Interviewer: A lone methionine sits among the helical residues that form this site on FliE, the flagellar hook-basal body complex protein from Proteinivoraceae. We have a nanobody against it, and both chains are numbered sequentially.

The target, possibly one domain of the protein: MIERIGANLNLTQRQGTTTNNKGFGYYLQNALKEVNRLEKEADNLTKKLAAGENVDLHDVMIATEKANIALQLTVQVRNKAVEAYNEIMRMQV

The starting nanobody: QVQLQESGGGLVQAGGSLRLSCAASGSISSIYLLTWYRQAPGKQREWVATMLSDGSTFYASSVEGRFTLSRDNAKNTVYLQMNSLKPEDTAVYYCNLFQDFQDYWGQGTQVTVSS

In silico complex, binder last:
């Protein structure tokens, strides 16, 4: 018996209805995927700059800041998931 | 979903000033990156200025010393104060906001500087 945050206990009765589950795991996995993408983009631009290719410094700055923002948002997603978990555990009687 | 609305453009004589606004509505994060670009007809889009998430500001060399970014967090608005305007500043000005792994764009506001 496994329950997801915010999901109704949809598997307690073995009902196999289609669920659109966008809970904690989904958002955390997407956040990590986006962090990796943005870090790779920033790294690629930095390598081009270091190699003397025609890359504007502001593009490197912007790409790097996007990766930094993505990391901060990932921490917020984790914190919201912890908060939601604590709320569920507090509801136990 | 975020929507951006630029305003404050118009016609001004060389040496004059305008203040552009980029107002954000919808689910606004406390952590975002805001960049102003401009594009004159038939030319490539040009970077103008960027406010990083910590409030640090950076400017293109063509506008540094004349343009200033500021923000009002209560209004979810970033301002571009443009002083000592020149005919070469004539363009459509666009704001871009990055939050939640996505870029959002406004529709642009026209700035025309007459000589």
């Amino acid at each position: 018996m496994i329950e997801r945050i915010g999901a109704n206990l949809n598997l307690t009765q073995r009902q196999g209805t289609t669920t659109n589950n966008k809970g904690f795991g989904y958002y955390l996995q997407n956040a990590l995927k986006e962090v990796n993408r943005l870090e790779k983009e920033a790294d690629n631009l930095t390598k081009k700059l270091a190699a003397g290719e025609n890359v504007d410094l502001h593009d490197v700055m912007i790409a790097t800041e996007k990766a930094n923002i993505a990391l901060q948002l990932t921490v917020q997603v984790r914190n919201k998931a912890v908060e939601a978990y604590n709320e569920i555990m507090r509801m136990q009687v | 979903q975020v929507q951006l609305q630029e305003s404050g453009g118009g016609l001004v004589q060389a040496g004059g000033s305008l203040r552009l606004s980029c107002a954000a509505s919808g689910s606004i994060s406390s952590i975002y990156l805001l960049t102003w670009y401009r594009q004159a007809p038939g030319k490539q889009r040009e970077w103008v200025a960027t406010m990083l998430s910590d409030g640090s500001t950076f400017y293109a060399s063509s506008v540094e010393g004349r343009f200033t970014l500021s923000r009002d967090n209560a209004k979810n608005t970033v301002y571009l104060q443009m002083n000592s305007l020149k005919p070469e500043d004539t363009a459509v000005y666009y704001c871009n906001l990055f939050q939640d792994f996505q870029d959002y764009w406004g529709q642009g506001t026209q700035v025309t500087v007459s000589s």

How do they meet?

Designer: Every structure and outcome here is a computed view of the interface, not a laboratory measurement. That methionine, M61, touches the binder's T50, L52 and F58, while framework residue W47 meets the target's H58. The binder's I31, L33 and S53 gather around the target's E65, K66, I69 and Q72. CDR3 covers a stretch from K66 to L73, reaches the target's A31 and E34, and forms a salt bridge from D103 to K66.

Interviewer: What does F101→Y do in the binder's CDR3?

Designer: It is expected to enhance affinity. The ring still rests against the target's A31, E34, A70 and L73, and tyrosine adds hydrogen bonds to T74, including its backbone. That polar anchor probably outweighs a lost contact between binder I31 and target Q72. This design becomes the current lead.

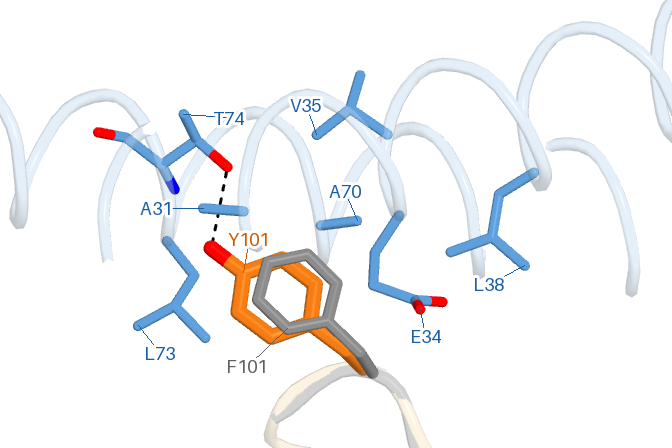
F101→Y beside the target's A31, E34, A70, L73 and T74, with the old side chain gray, the new one orange and target residues blue. Here and below, any dashes link polar atoms that lie close in one sampled model; only those that persist from model to model count as bonds in the text.

Interviewer: And S53→D, in CDR2?

Designer: Predicted affinity falls sharply. Serine hydrogen-bonds to the target's E65 through both backbone and side chain, and touches I69. With aspartate, no reliable binding arrangement emerges, plausibly because its negative charge repels the glutamate.

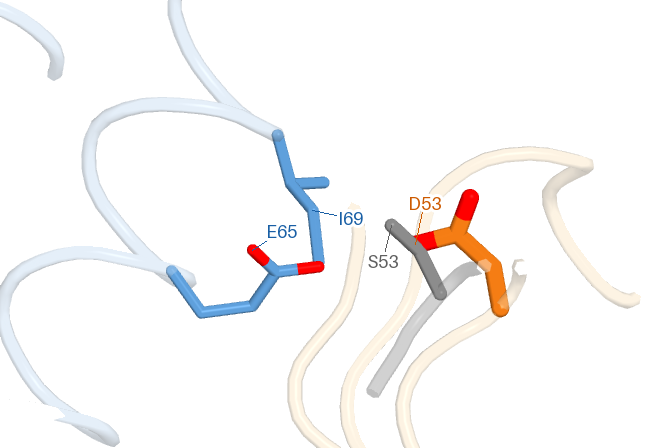
S53→D, laid onto the earlier pose, near the target's E65 and I69.

Interviewer: What about L33→I, in CDR1?

Designer: That is expected to reduce affinity greatly. Isoleucine keeps leucine's contacts with the target's E65 and K66 and adds I69, but the binder's S53 loses its hold on E65 and I69. Branching closer to the backbone may disturb the neighboring loop's fit.

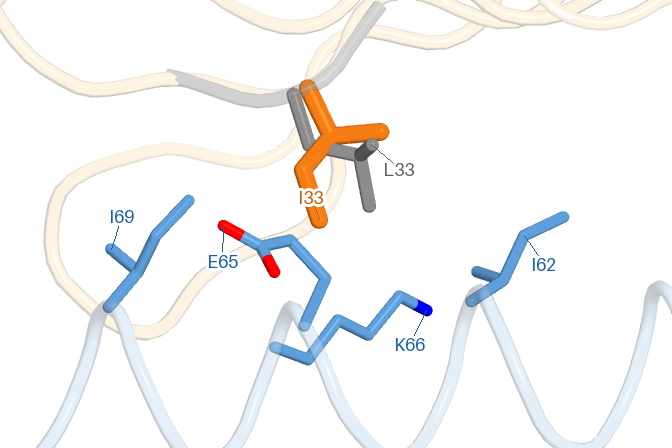
L33→I among the target's I62, E65, K66 and I69.

Interviewer: How does F98→L fare in CDR3?

Designer: A large loss of affinity is expected. In the current lead, phenylalanine lies against the target's L38, K66 and I69, and the leucine design has no dependable pose. Leucine is hydrophobic too, so the ring's size and flat shape probably matter.

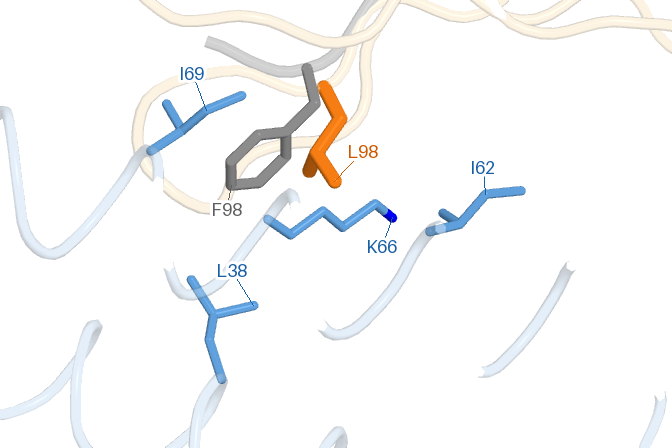
F98→L, laid onto the earlier pose, with the target's L38, I62, K66 and I69.

Interviewer: Suppose the binder takes L33→N.

Designer: The mutation should reduce affinity heavily, by the prediction. Asparagine touches the target's E65 and I69 but gives up K66. Glutamate and lysine have nonpolar stems beneath their charged tips, and a short amide probably covers those poorly.

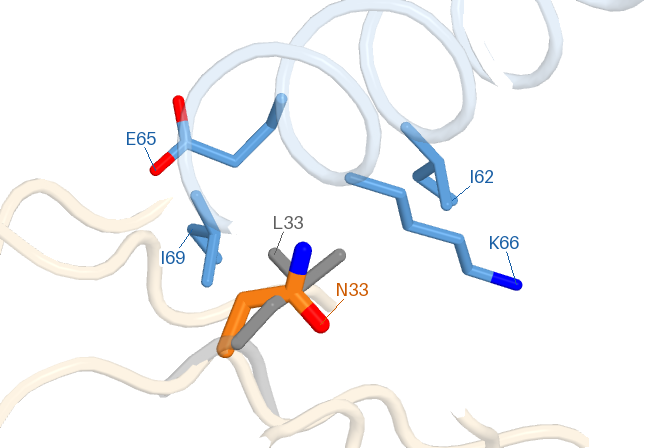
L33→N near the target's I62, E65, K66 and I69.

Interviewer: What happens with S53→Y?

Designer: It is expected to reduce affinity. Tyrosine keeps the backbone hydrogen bond to the target's E65 and the contact with I69, and it both touches and hydrogen-bonds to Q72. However, serine's side-chain bond to E65 is gone, and the new contacts apparently do not replace it.

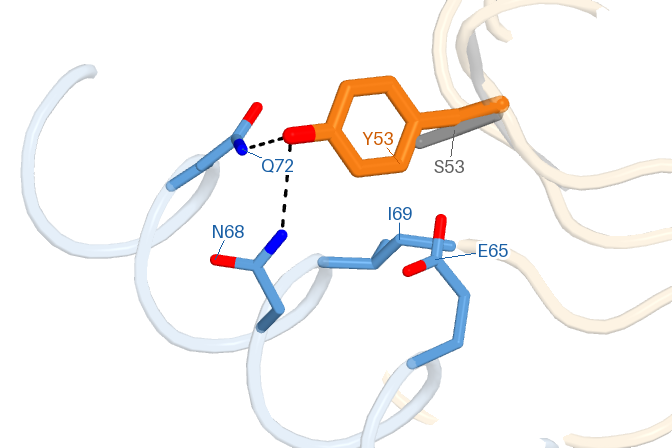
S53→Y with the target's E65, N68, I69 and Q72, the old binder laid onto the new pose.

Interviewer: And Y101→H, in the binder's CDR3?

Designer: Expected affinity drops steeply, and the complex has no trustworthy pose. Histidine is smaller and more polar than tyrosine. It probably neither covers the target's A31, A70 and L73 as well nor reaches T74.

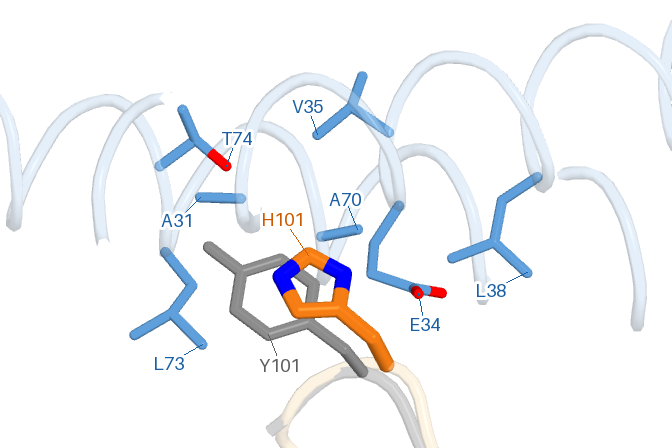
Y101→H, laid onto the earlier pose, near the target's A31, E34, A70, L73 and T74.

Interviewer: Next door, what does D100→N do?

Designer: Predicted affinity is essentially unchanged. Aspartate and asparagine both rest against the target's L73, so the negative charge seems to count for little here. The current lead keeps its aspartate.

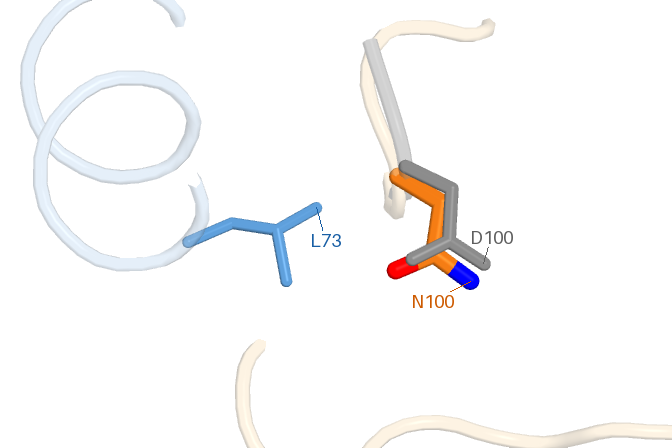
D100→N beside the target's L73.

Interviewer: What comes of I31→N, in the binder's CDR1?

Designer: Lower affinity is expected. Asparagine keeps the contact with the target's I69 and adds a hydrogen bond to Q72, while binder L33 picks up target I62. But the binder's S53 loses its bonds to E65 and its contact with I69, which may be the greater cost.

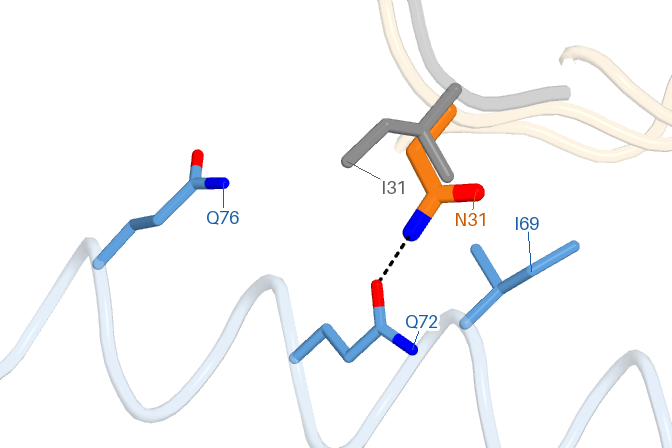
I31→N near the target's I69, Q72 and Q76.

Interviewer: How about D100→G?

Designer: This one is expected to enhance affinity, and it becomes the current lead, carrying Y101 with it. Aspartate lay against the target's L73, whereas glycine only grazes I69, A70 and L73. The contacts alone don't explain the gain. Since asparagine made no real difference, shedding a polar side chain or freeing the backbone may help more than removing the charge.

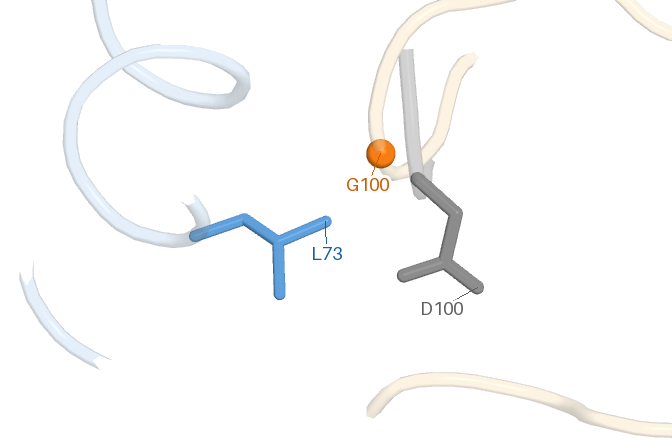
D100→G next to the target's L73.

Interviewer: What does T35→P do, at the end of the binder's CDR1?

Designer: It is expected to reduce affinity severely. Either residue only brushes the target's I62, but the whole binder shifts. Its T50 and L52 leave M61, L52 also leaves E65, and its Q44 gains a hydrogen bond to the target's N54. Proline lacks a backbone NH and may distort the strand supporting the binding face.

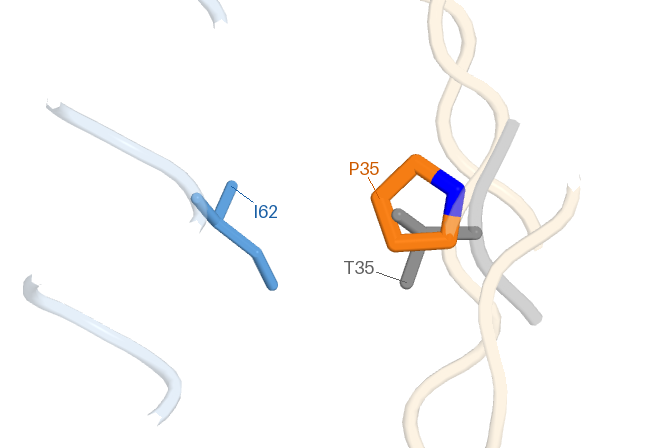
T35→P near the target's I62.

Interviewer: And L33→P?

Designer: The prediction is much weaker binding. In the current lead, leucine touches the target's I62, E65 and K66. Proline loses I62, and the binder's I31 comes away from I69. A short, rigid ring probably fills less space and constrains the loop.

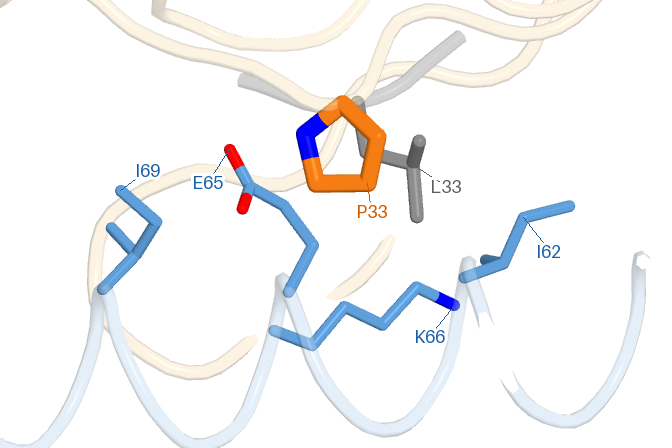
L33→P with the target's I62, E65, K66 and I69.

Interviewer: What about L33→M?

Designer: Here a major reduction in affinity is expected. Methionine keeps the target's I62 and K66 but loses E65. Although binder W47 gains I62, T50 and L52 leave M61, and S53 loses its backbone bond to E65. With isoleucine, asparagine and proline also costly, leucine's exact shape seems to matter.

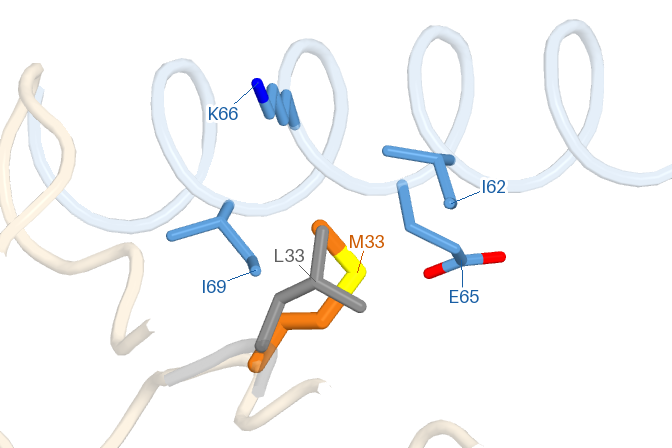
L33→M among the target's I62, E65, K66 and I69.

Interviewer: In the binder's CDR2, how does F58→V do?

Designer: It should leave predicted affinity about where it is. Valine touches the target's M61 as phenylalanine does, suggesting that this contact needs no aromatic ring. The mutation is not carried forward.

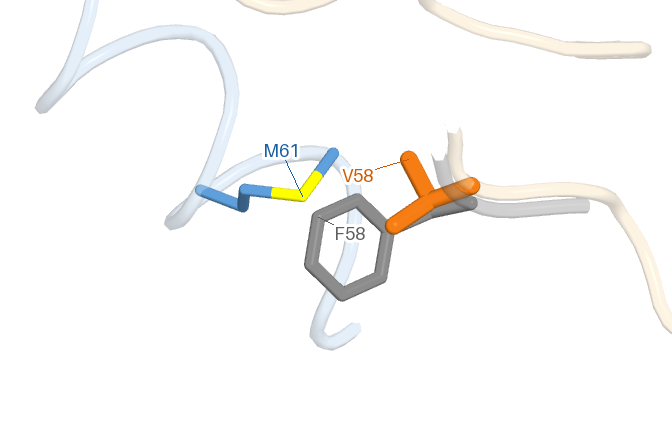
F58→V beside the target's M61.

Interviewer: And F58→L?

Designer: No real change in affinity is expected. Leucine also meets the target's M61. The binder's T50 trades M61 for I62 and L52 loses M61, apparently without net cost. The current lead stays as it is.

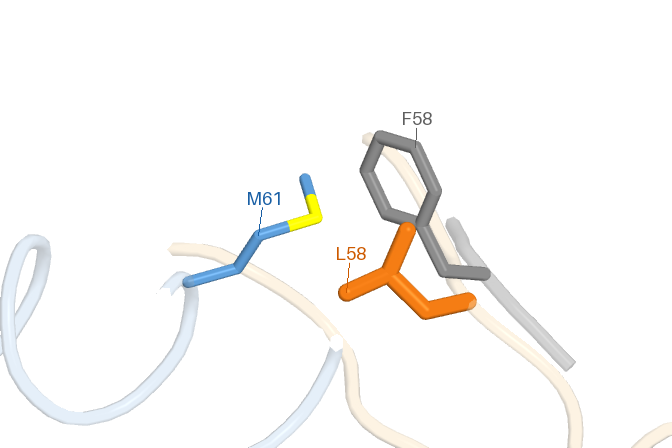
F58→L against the target's M61.

Interviewer: What is the effect of S53→L?

Designer: The mutation is expected to reduce affinity. Leucine retains the backbone hydrogen bond to the target's E65, but loses the side-chain bond and the I69 contact. Together with aspartate and tyrosine, this suggests that a small hydrogen-bond donor suits the position.

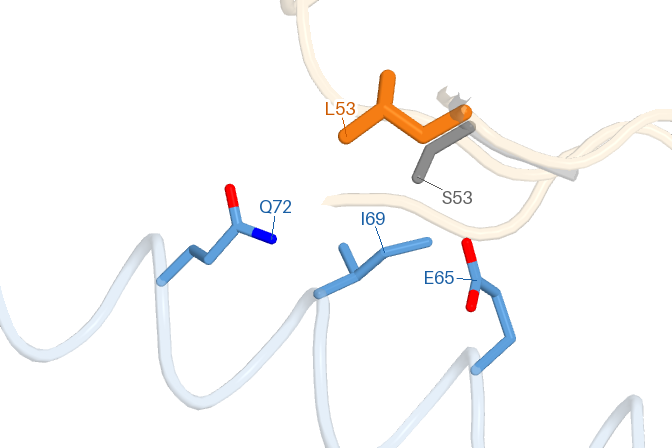
S53→L near the target's E65, I69 and Q72.

Interviewer: How does F98→A turn out?

Designer: Modelled affinity is far lower. Alanine still touches the target's K66 but cannot reach L38 or I69. As with leucine, a smaller side chain probably leaves this hydrophobic patch underfilled.

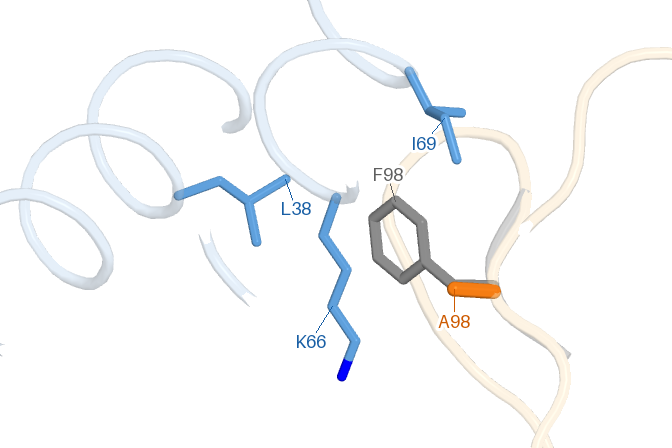
F98→A with the target's L38, K66 and I69.

Interviewer: What about T57→A, in the binder's CDR2?

Designer: Affinity is expected to hold roughly steady. Neither threonine nor alanine makes a consistent contact with the target, so there is little at the interface to change. The current lead keeps threonine.

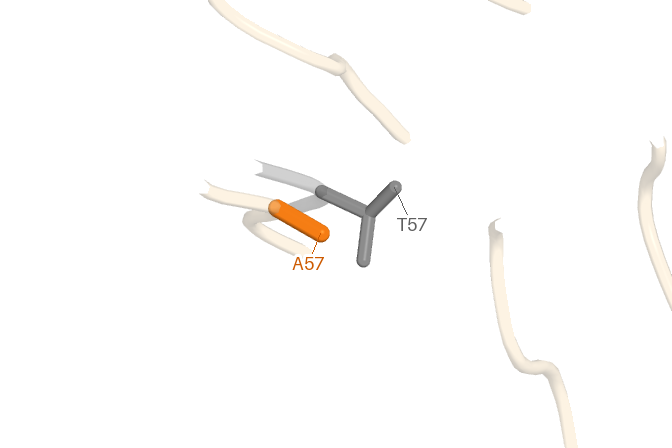
T57→A, with no target residue close enough to be drawn.

Interviewer: And F58→E on the binder?

Designer: Enhanced affinity is expected, and this design becomes the current lead. Glutamate touches the target's M61 just as phenylalanine, valine and leucine do, so the contacts don't account for the gain. Perhaps its stem lies on the methionine while its charged tip stays in water.

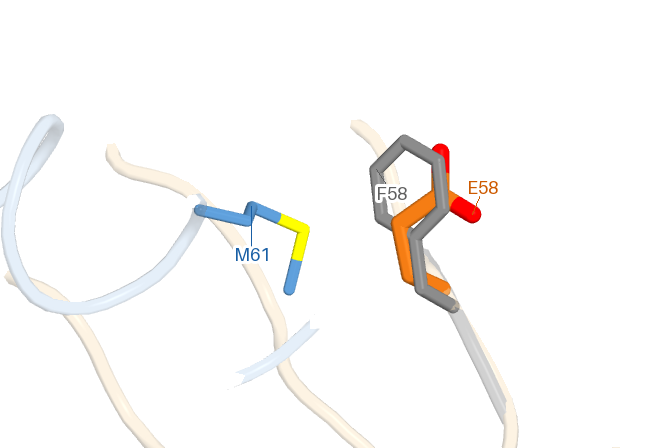
F58→E alongside the target's M61.

Interviewer: Which design is best overall?

Designer: The one combining F101→Y, D100→G and F58→E. Its predicted affinity is far better than the starting nanobody's, though confidence in the modelled interface is only moderate. In it, Y101 hydrogen-bonds to the target's T74 and also makes a backbone hydrogen bond with R37.

Its sequence is: QVQLQESGGGLVQAGGSLRLSCAASGSISSIYLLTWYRQAPGKQREWVATMLSDGSTEYASSVEGRFTLSRDNAKNTVYLQMNSLKPEDTAVYYCNLFQGYQDYWGQGTQVTVSS

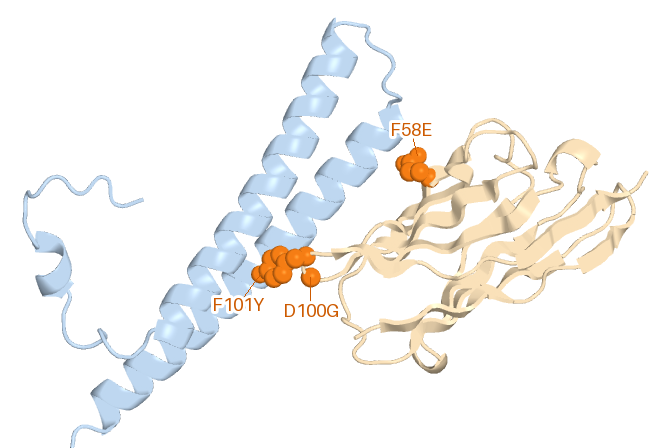
The whole final complex, with the target pale blue, the binder pale orange and side chains that differ from the start as orange spheres.

Interviewer: So what does this target want from a binder?

Designer: The predictions favor aromatic rings in CDR3: phenylalanine at binder position 98, against the target's L38, K66 and I69, and tyrosine at 101, covering A31, A70 and L73 while bonding to T74. They favor leucine at binder position 33, over the target's I62, E65 and K66, and serine at 53, bonded to E65. At binder position 31, isoleucine is preferred to asparagine beside the target's I69. The binder's W47, T50, L52 and D103 also make contacts, but no mutation tests them.

There is more freedom at binder position 100, where glycine is favored, and at 58, where glutamate is favored and smaller hydrophobic residues are tolerated. The predictions argue against shrinking either CDR3 ring, putting negative charge or bulk at 53, replacing L33 even with a similar residue, and placing proline at binder position 35. They also caution against gaining a hydrogen bond to the target's Q72 at the expense of the hold on E65.